# Changing a nanobody against MalT, step by step

The starting design is a nanobody (VHH) modelled against the HTH-type transcriptional regulator MalT from Thiospirochaeta perfilievii, which it meets with CDR2, CDR3 and part of its framework.

Starting design: EVQLQESGGGLVQAGGSLRLSCAASGRTSSIYEMGWFRQAPGKEREFVAEINWRGGSTYYADSVKGRFTISRDNAKNTVYLQMNSLKPEDTAVYYCAALEDPTEGFKYWGQGTQVTVSS

Target: MILSAISDKKYKLIREYNLSIREVEIVELIVNGLSNNEIGSHLMISTSTVKKHVYNIFTKLNVGSRAQLILQVNRT

The two are predicted to dock like this:
């Protein structure tokens, strides 16, 4: 059982909070410290598209900032 | 353009208290939230607390919840961090930060103020 803690975070984000696979990718990059510009470059999408995803993620997780998001994910 | 200036750091014994201040200047009307981060030697900078500028709601890292209180004075464009029951593990440089867009990270940073908690 080599990665069950990581699987548990992804599983919880998808199942409990109804995040899409793209949204989970973005959450992981945020937790790893990437800016919206860096996320856009990494995923080959525009910064404005990243911001739309980030806003939707905030709504689904009921958080109000990136700092709150990171804290909530790390508690999971 | 927003400038942030922290003050109030120093040396304090474990169990003691300290109050940090951060005065914002410049185009402060653009500020959405302000917060505090800290960085201990050899560690990454970590979130401590944040406060919503208009609504006043607060959010804390688990490691400081119940001991630290963030507050603000809108008339002075200043946020405070009241730190009680200090532990040696709280020793760090504390940074004030401000953000304009909550989907982005914090954009403006102070130069930091040293807090040292001795046993």

Numbering is sequential along each chain, without an antibody scheme. In the binder's CDR3, Thr103 rests against target Val54 and Tyr55, while Asp101 and Glu104 form salt bridges with target Lys51. In CDR2, Glu50 hydrogen-bonds to target Ser65 and Gln68, and Tyr59 lies along target Gln68 and Leu71. From the framework, Phe47 covers target Ala67 and Leu71, and Asp62 pairs with target Arg75, which is also near the binder's like-charged Lys65.

All structures and binding effects here are computed, and none of these nanobodies has been made or tested.

## Step 1: P102L

Q: What happens when leucine replaces Pro102 in CDR3?

A: The change is predicted to be severely damaging. Proline only grazes target Phe58, Gly64, Ser65 and Arg66, yet the leucine variant cannot be placed reliably. Proline's ring restricts the backbone, so its job may be to shape the loop.

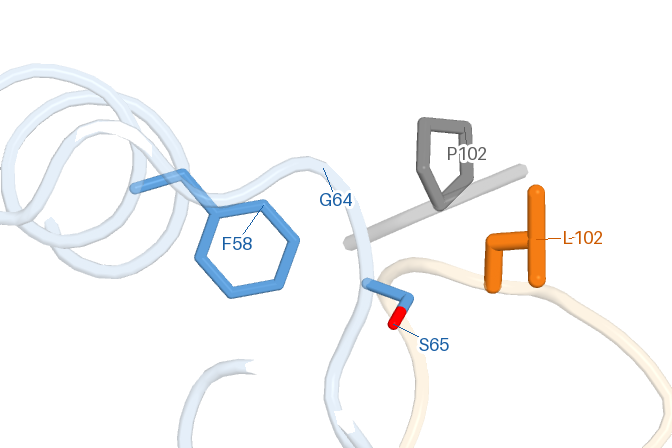
P102L, with the old side chain in gray, the new one in orange and target Phe58, Gly64 and Ser65 in blue. Only one of the repeated predictions is pictured each time, with dashes for its possible hydrogen bonds; only those that persist from model to model count as bonds in the text.

## Step 2: T103N

Q: How does asparagine compare with CDR3's Thr103?

A: The variant is expected to be a much weaker binder. Threonine touches target Val54 and Tyr55 while its backbone hydrogen-bonds to target Asn36 and Arg66. Asparagine yields no dependable pose, perhaps because a polar amide suits this largely hydrophobic spot less than threonine's methyl group.

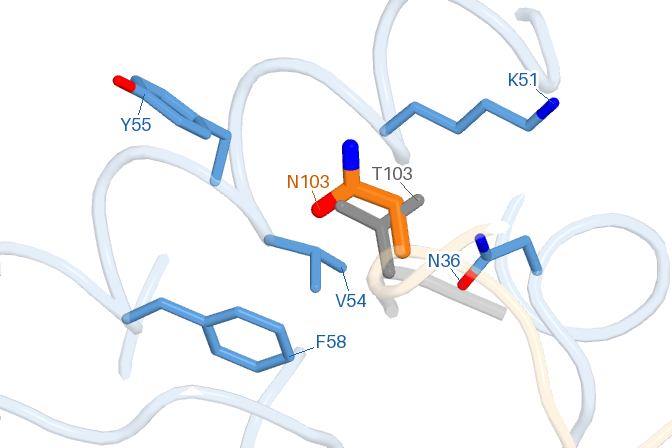
T103N, overlaid on the reference pose near target Asn36, Val54 and Tyr55.

## Step 3: E104W

Q: What does tryptophan do in place of CDR3's Glu104?

A: It is predicted to destabilize the complex greatly. Glutamate lies against target Lys51 and pairs with its charge. A bulky, neutral indole cannot form that salt bridge, and where the variant sits is uncertain.

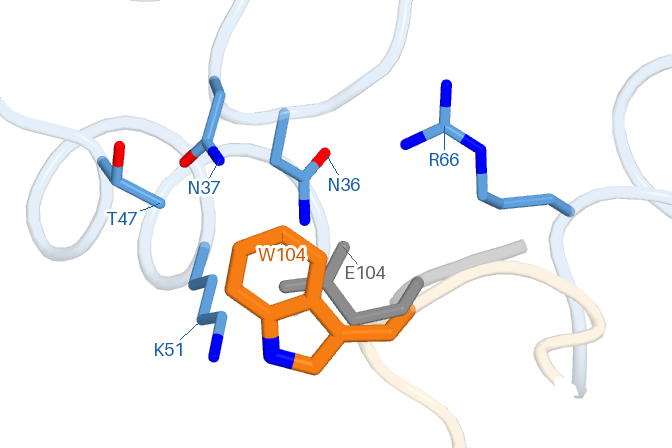
E104W, overlaid on the reference pose near target Asn36, Lys51 and Arg66.

## Step 4: E33F+D101S+E104L+F106T

Q: Suppose CDR1 takes a phenylalanine while CDR3 takes serine, leucine and threonine?

A: The combination is predicted to be very damaging. Binder Glu33 and Phe106 only brush the target, but Asp101 and Glu104 are the charged partners of target Lys51. Their loss may be why no convincing pose emerges, though the changes cannot be judged separately.

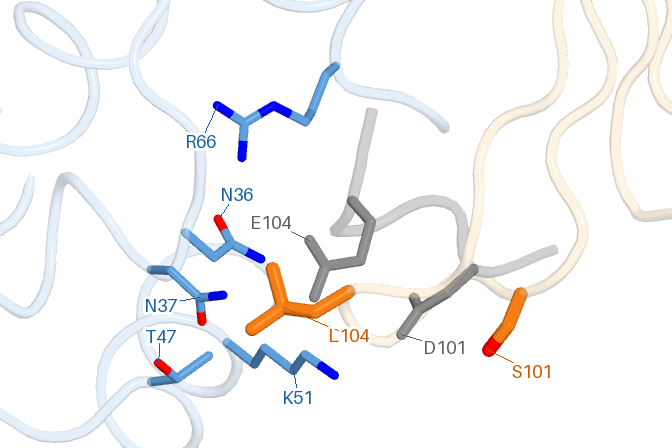
E104L and D101S, overlaid on the reference pose near target Asn36 and Lys51.

## Step 5: Y59K

Q: Moving to CDR2, what follows if Tyr59 becomes lysine?

A: A far weaker binder is expected. Tyrosine lies against target Gln68 and Leu71 and hydrogen-bonds to target Arg75. Lysine's contacts are unresolved, but it removes the ring and could bring a repelling charge toward that arginine.

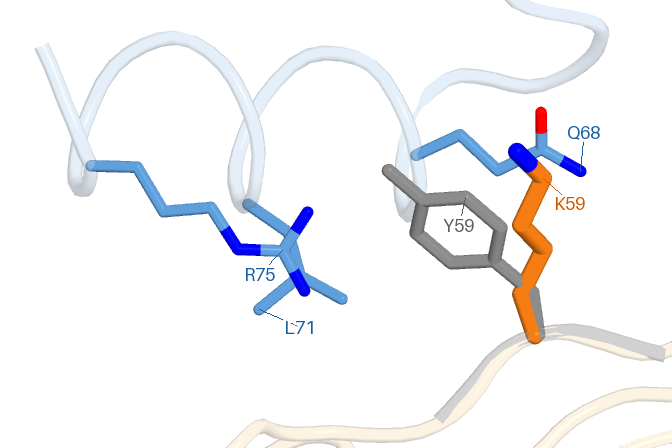
Y59K, overlaid on the reference pose near target Gln68, Leu71 and Arg75.

## Step 6: T103K

Q: And lysine in place of the binder's Thr103?

A: This is predicted to destabilize the complex badly. Threonine fits against target Val54 and Tyr55, whereas the variant finds no reliable fit. A long, positive side chain probably matches poorly with a nonpolar patch bordered by target Lys51.

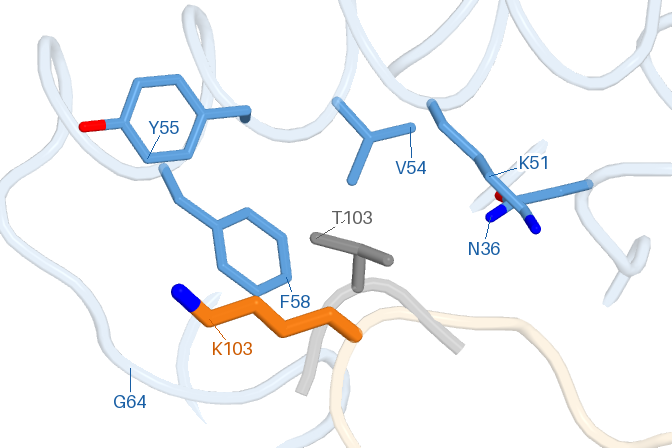
T103K among target Asn36, Lys51, Val54, Tyr55 and Phe58.

## Step 7: Y59R

Q: How does arginine fare at the binder's position 59?

A: It is predicted to be highly damaging. Its flat guanidinium might in principle mimic tyrosine against target Gln68 and Leu71, but no trustworthy pose results. As with lysine, positive charge near target Arg75 is a plausible cause.

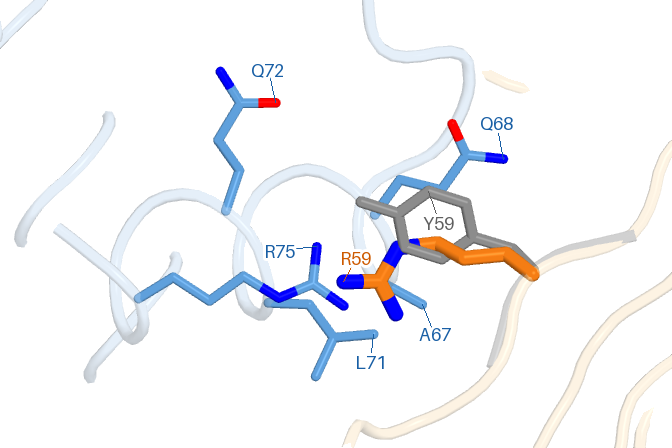
Y59R, overlaid on the reference pose near target Gln68, Leu71 and Arg75.

## Step 8: E104Y

Q: What if the binder's Glu104 becomes tyrosine?

A: The design is expected to be a much weaker binder. Tyrosine can hydrogen-bond but lacks glutamate's charge for target Lys51, and its placement is unclear. Taken with tryptophan, it suggests that large neutral rings do not suit this position.

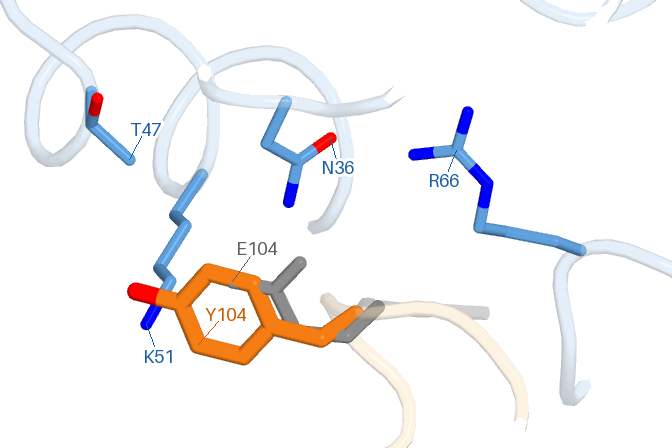
E104Y, overlaid on the reference pose near target Asn36, Lys51 and Arg66.

## Step 9: T103W

Q: What comes of swapping the binder's Thr103 for tryptophan?

A: Severe destabilization of the complex is predicted. Tryptophan offers more nonpolar surface to target Val54 and Tyr55, yet gives no credible pose. It may be too large to let the loop's backbone reach target Asn36 and Arg66.

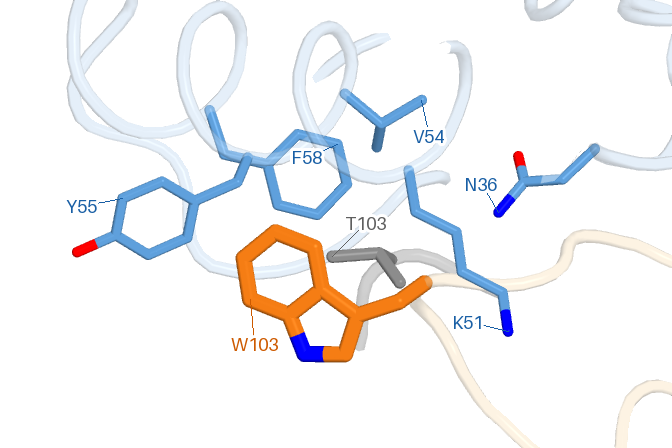
T103W among target Asn36, Val54, Tyr55 and Phe58.

## Step 10: E33L

Q: What does leucine do in place of CDR1's Glu33?

A: It is predicted to be advantageous, and this design becomes the reference. Glutamate skims target Gly64, Ser65 and Gln68, and leucine skims only Ser65. Elsewhere, binder Thr103 gains a hydrogen bond to target Asn36, while binder Glu104 loses its packing and salt bridge with target Lys51.

Removing an acid with no charged partner on the target may lower the cost of shedding water, or let CDR3 settle differently. Leucine's own contact does not explain the gain.

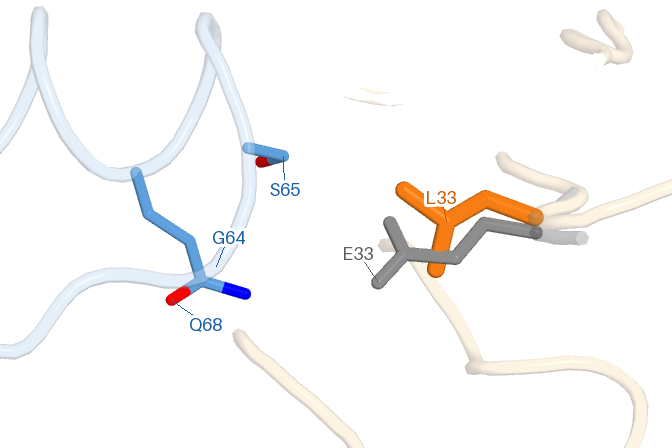
E33L beside target Gly64, Ser65 and Gln68.

## Step 11: L33K+E50I+Y59M+D101Y

Q: How does the reference respond to these changes across all three CDRs?

A: They are predicted to destabilize the complex heavily. Isoleucine cannot make Glu50's hydrogen bonds to target Ser65 and Gln68, methionine lacks Tyr59's hydroxyl for target Arg75, and tyrosine lacks Asp101's charge for target Lys51. Lysine also replaces the newly adopted leucine. The pose is uncertain, and no single change can be blamed.

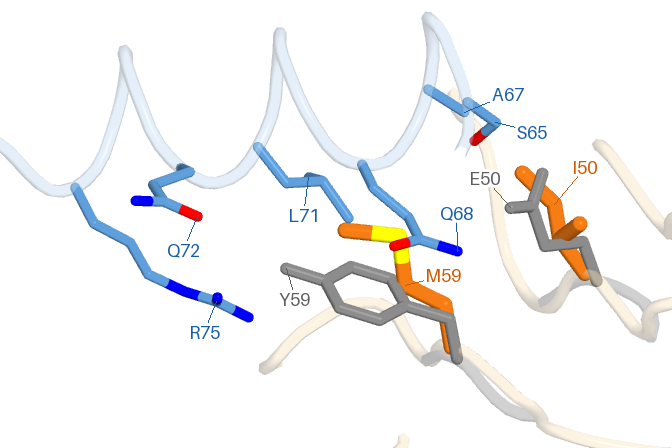
Y59M and E50I, overlaid on the reference pose near target Ser65, Gln68 and Arg75.

## Step 12: D101M

Q: What about changing only CDR3's Asp101, to methionine?

A: A much weaker binder is expected. Aspartate's salt bridge to target Lys51 disappears, and methionine makes no lasting contact. Binder Glu104 picks up that lysine and binder Thr103 reaches target Phe58. However, Pro102 and Thr103 lose their backbone hydrogen bonds to target Arg66, and Thr103 loses a hydrogen bond to target Asn36. Asp101 thus appears to hold the loop in register.

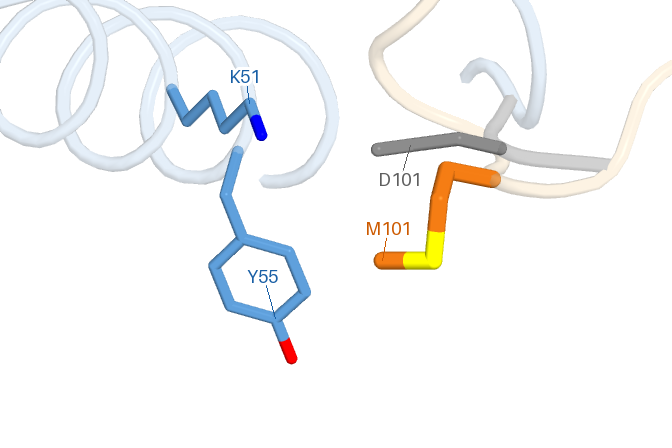
D101M beside target Lys51 and Tyr55.

## Step 13: F106Y

Q: What is the effect of turning CDR3's Phe106 into tyrosine?

A: The change is predicted to stabilize the complex, and it joins E33L in the reference. Neither ring keeps in contact with the target, so the contacts leave this gain unexplained.

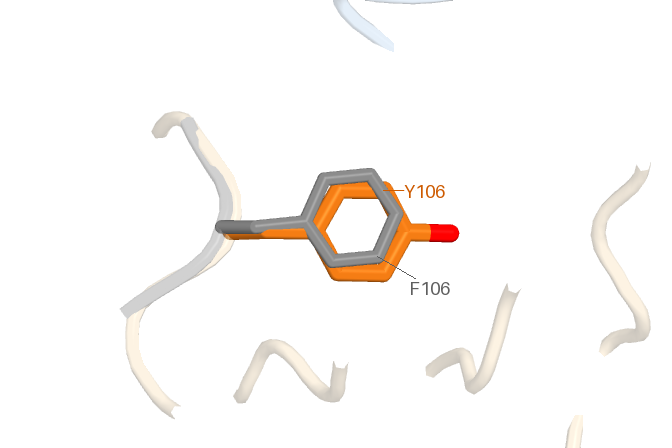
F106Y, with no target residue near enough to draw.

## Step 14: E50H+Y59H+T103F+E104L

Q: Suppose two histidines enter CDR2 while phenylalanine and leucine enter CDR3?

A: The set is predicted to be severely damaging. In the current reference, Glu104 touches and hydrogen-bonds to target Asn36 and again pairs with target Lys51; leucine's side chain can form neither polar link. Rings also replace Glu50, beside target Ser65 and Gln68, and compact Thr103, beside target Val54. With no reliable pose, their separate effects are unknown.

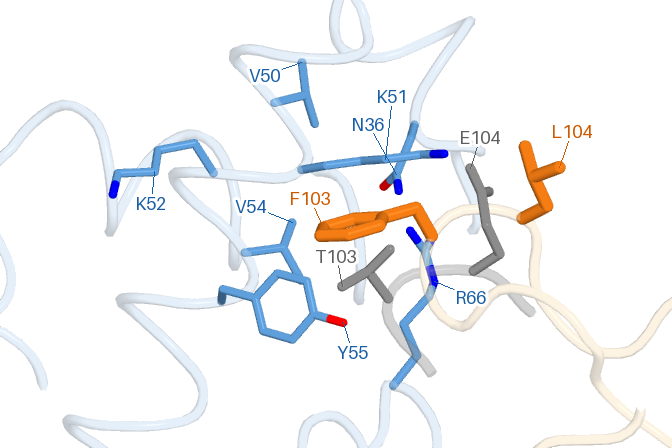
T103F and E104L, overlaid on the reference pose near target Asn36, Lys51 and Val54.

## Step 15: E50M

Q: How does methionine alone compare with CDR2's Glu50?

A: The variant is expected to be a far weaker binder. Glutamate accepts hydrogen bonds from target Ser65 and Gln68. Methionine has similar reach but is a poor acceptor and gives no settled pose, suggesting that the polar tip matters.

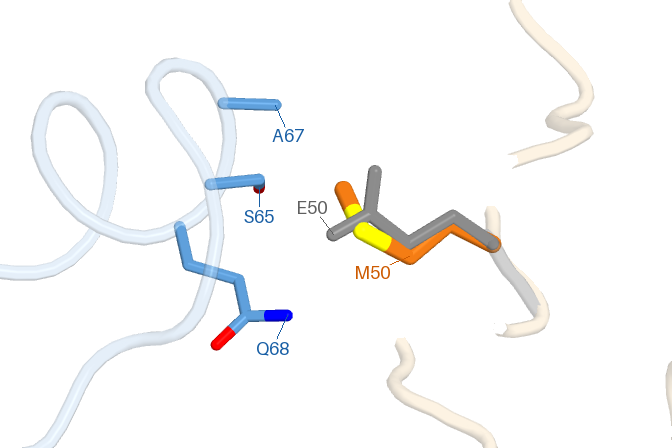
E50M, overlaid on the reference pose near target Ser65, Ala67 and Gln68.

## Step 16: Y59R+P102E+T103V+E104P

Q: What if arginine in CDR2 accompanies three consecutive changes in CDR3?

A: Together they are predicted to destabilize the complex greatly. In the reference, Pro102 shares a backbone hydrogen bond with target Arg66, and Thr103 and Glu104 engage target Asn36. Moving the proline may reshape this stretch, though no dependable pose shows how. Y59R is already predicted to be damaging alone in step 7.

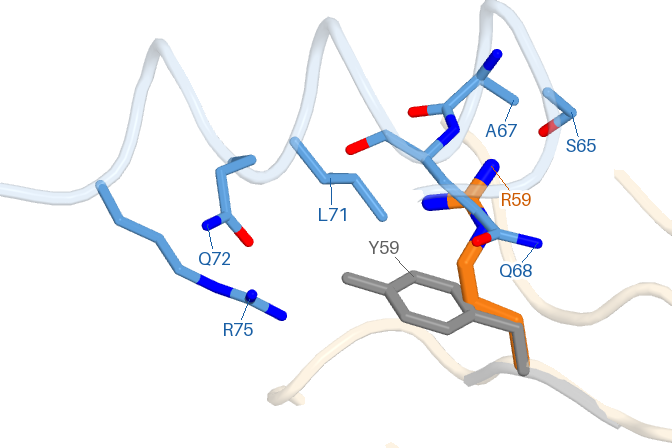
Y59R, overlaid on the reference pose near target Gln68, Leu71 and Arg75.

## Step 17: S29F+Y32N+Y59H+G105P

Q: What follows from two CDR1 changes, a histidine in CDR2 and a proline in CDR3?

A: A stronger binder is expected, and all four changes enter the reference. Where Gly105 only brushes target Arg66, proline rests against target Ser35 and Arg66, and may also stiffen the loop. Binder Glu104 gains a hydrogen bond to the backbone of target Asn36.

His59 keeps tyrosine's packing against target Gln68 and hydrogen-bonds to it, but gives up target Leu71 and Arg75. Binder positions 29 and 32 make no persistent contact before or after. The proline is an appealing explanation, but no variant isolates it.

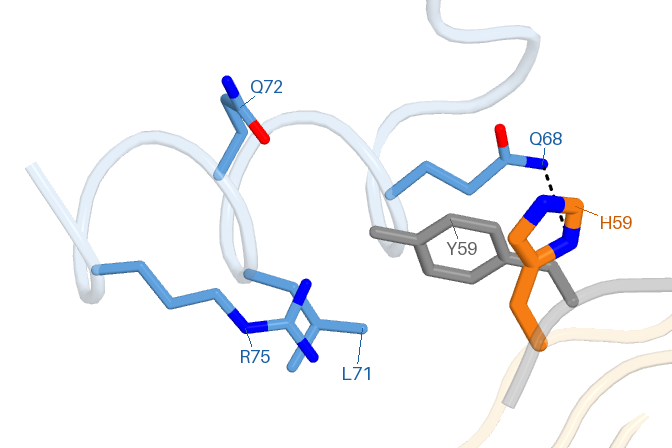
Y59H beside target Gln68, Leu71, Gln72 and Arg75.

## Step 18: N32Y+L33E+H59Y+P105G

Q: What happens when these four binder positions return to their starting residues?

A: The reversal is predicted to be very damaging. Gly105 merely grazes target Ser35 and Arg66, Glu33 skims target Ser65, and Tyr32 stays out of contact. Tyr59 keeps a hydrogen bond to target Gln68 and extends its packing to target Ala67 and Leu71.

The binder seems to shift: its Phe37 and Glu44 now meet target Gly33 and Asn32, respectively. Meanwhile, its Glu50 loses the hydrogen bonds to target Ser65 and Gln68, and its Asp101 loses the salt bridge to target Lys51. The new contacts apparently do not make up for those losses.

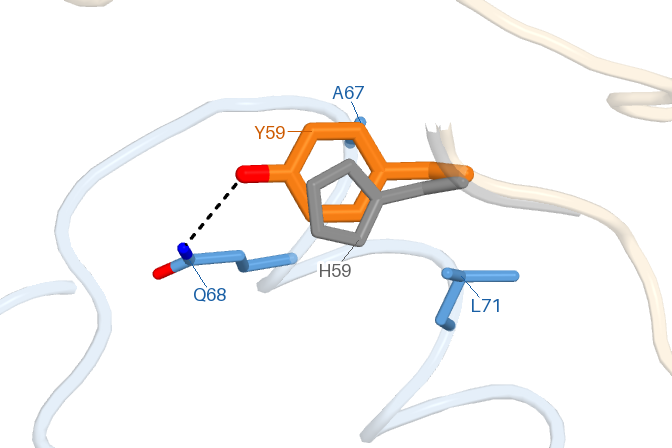
H59Y near target Ala67, Gln68 and Leu71, with the reference binder overlaid on the new pose.

## Step 19: E50P

Q: What does proline do in place of the binder's Glu50?

A: It is predicted to destabilize the complex severely. Proline cannot reproduce the hydrogen bonds to target Ser65 and Gln68, and it may distort the binder's strand. The variant has no well-defined placement.

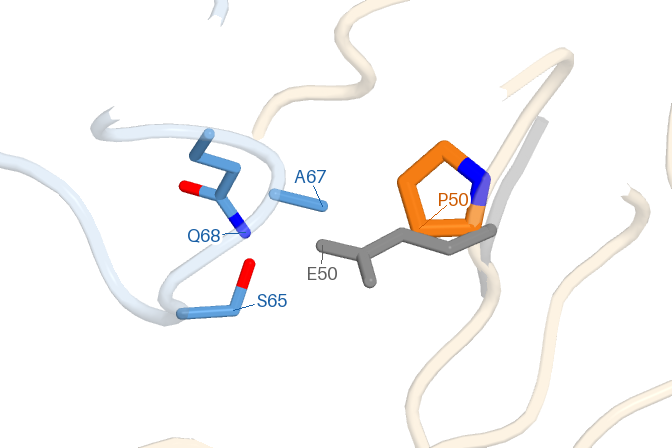
E50P, overlaid on the reference pose near target Ser65, Ala67 and Gln68.

## The resulting design: S29F+Y32N+E33L+Y59H+G105P+F106Y

The best design is the reference from step 17. It is expected to be a much stronger binder than the start, and its interface is modelled with confidence.

Final design: EVQLQESGGGLVQAGGSLRLSCAASGRTFSINLMGWFRQAPGKEREFVAEINWRGGSTHYADSVKGRFTISRDNAKNTVYLQMNSLKPEDTAVYYCAALEDPTEPYKYWGQGTQVTVSS

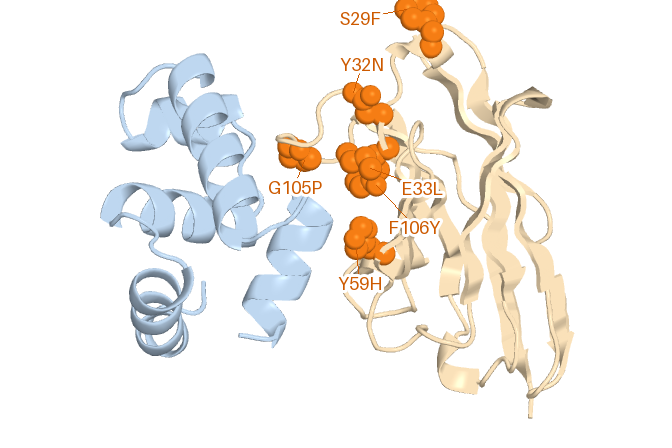
The final complex, with the target pale blue, the binder pale orange and side chains that differ from the start as orange spheres.

## What this target wants

In CDR3, the predictions favor an acidic Asp101 facing target Lys51, Pro102 with its backbone bonded to target Arg66, and a small Thr103 against target Val54, Tyr55 and Phe58. Glutamate is favored over aromatic rings at 104, where it ends up hydrogen-bonding to target Asn36; its salt bridge comes and goes.

In CDR2, they favor Glu50 as an acceptor for target Ser65 and Gln68, and a ring at 59, tyrosine or histidine, against target Gln68. Framework Phe47 supplies hydrophobic contact with target Ala67 and Leu71, and Asp62 pairs with target Arg75, though neither is varied.

Around this core, they favor Leu33 and Tyr106 individually, and Pro105 in company with Phe29, Asn32 and His59. They disfavor positive charge at binder position 59, larger side chains at 103, leucine at 102, and hydrophobic replacements for the acids at 50, 101 and 104.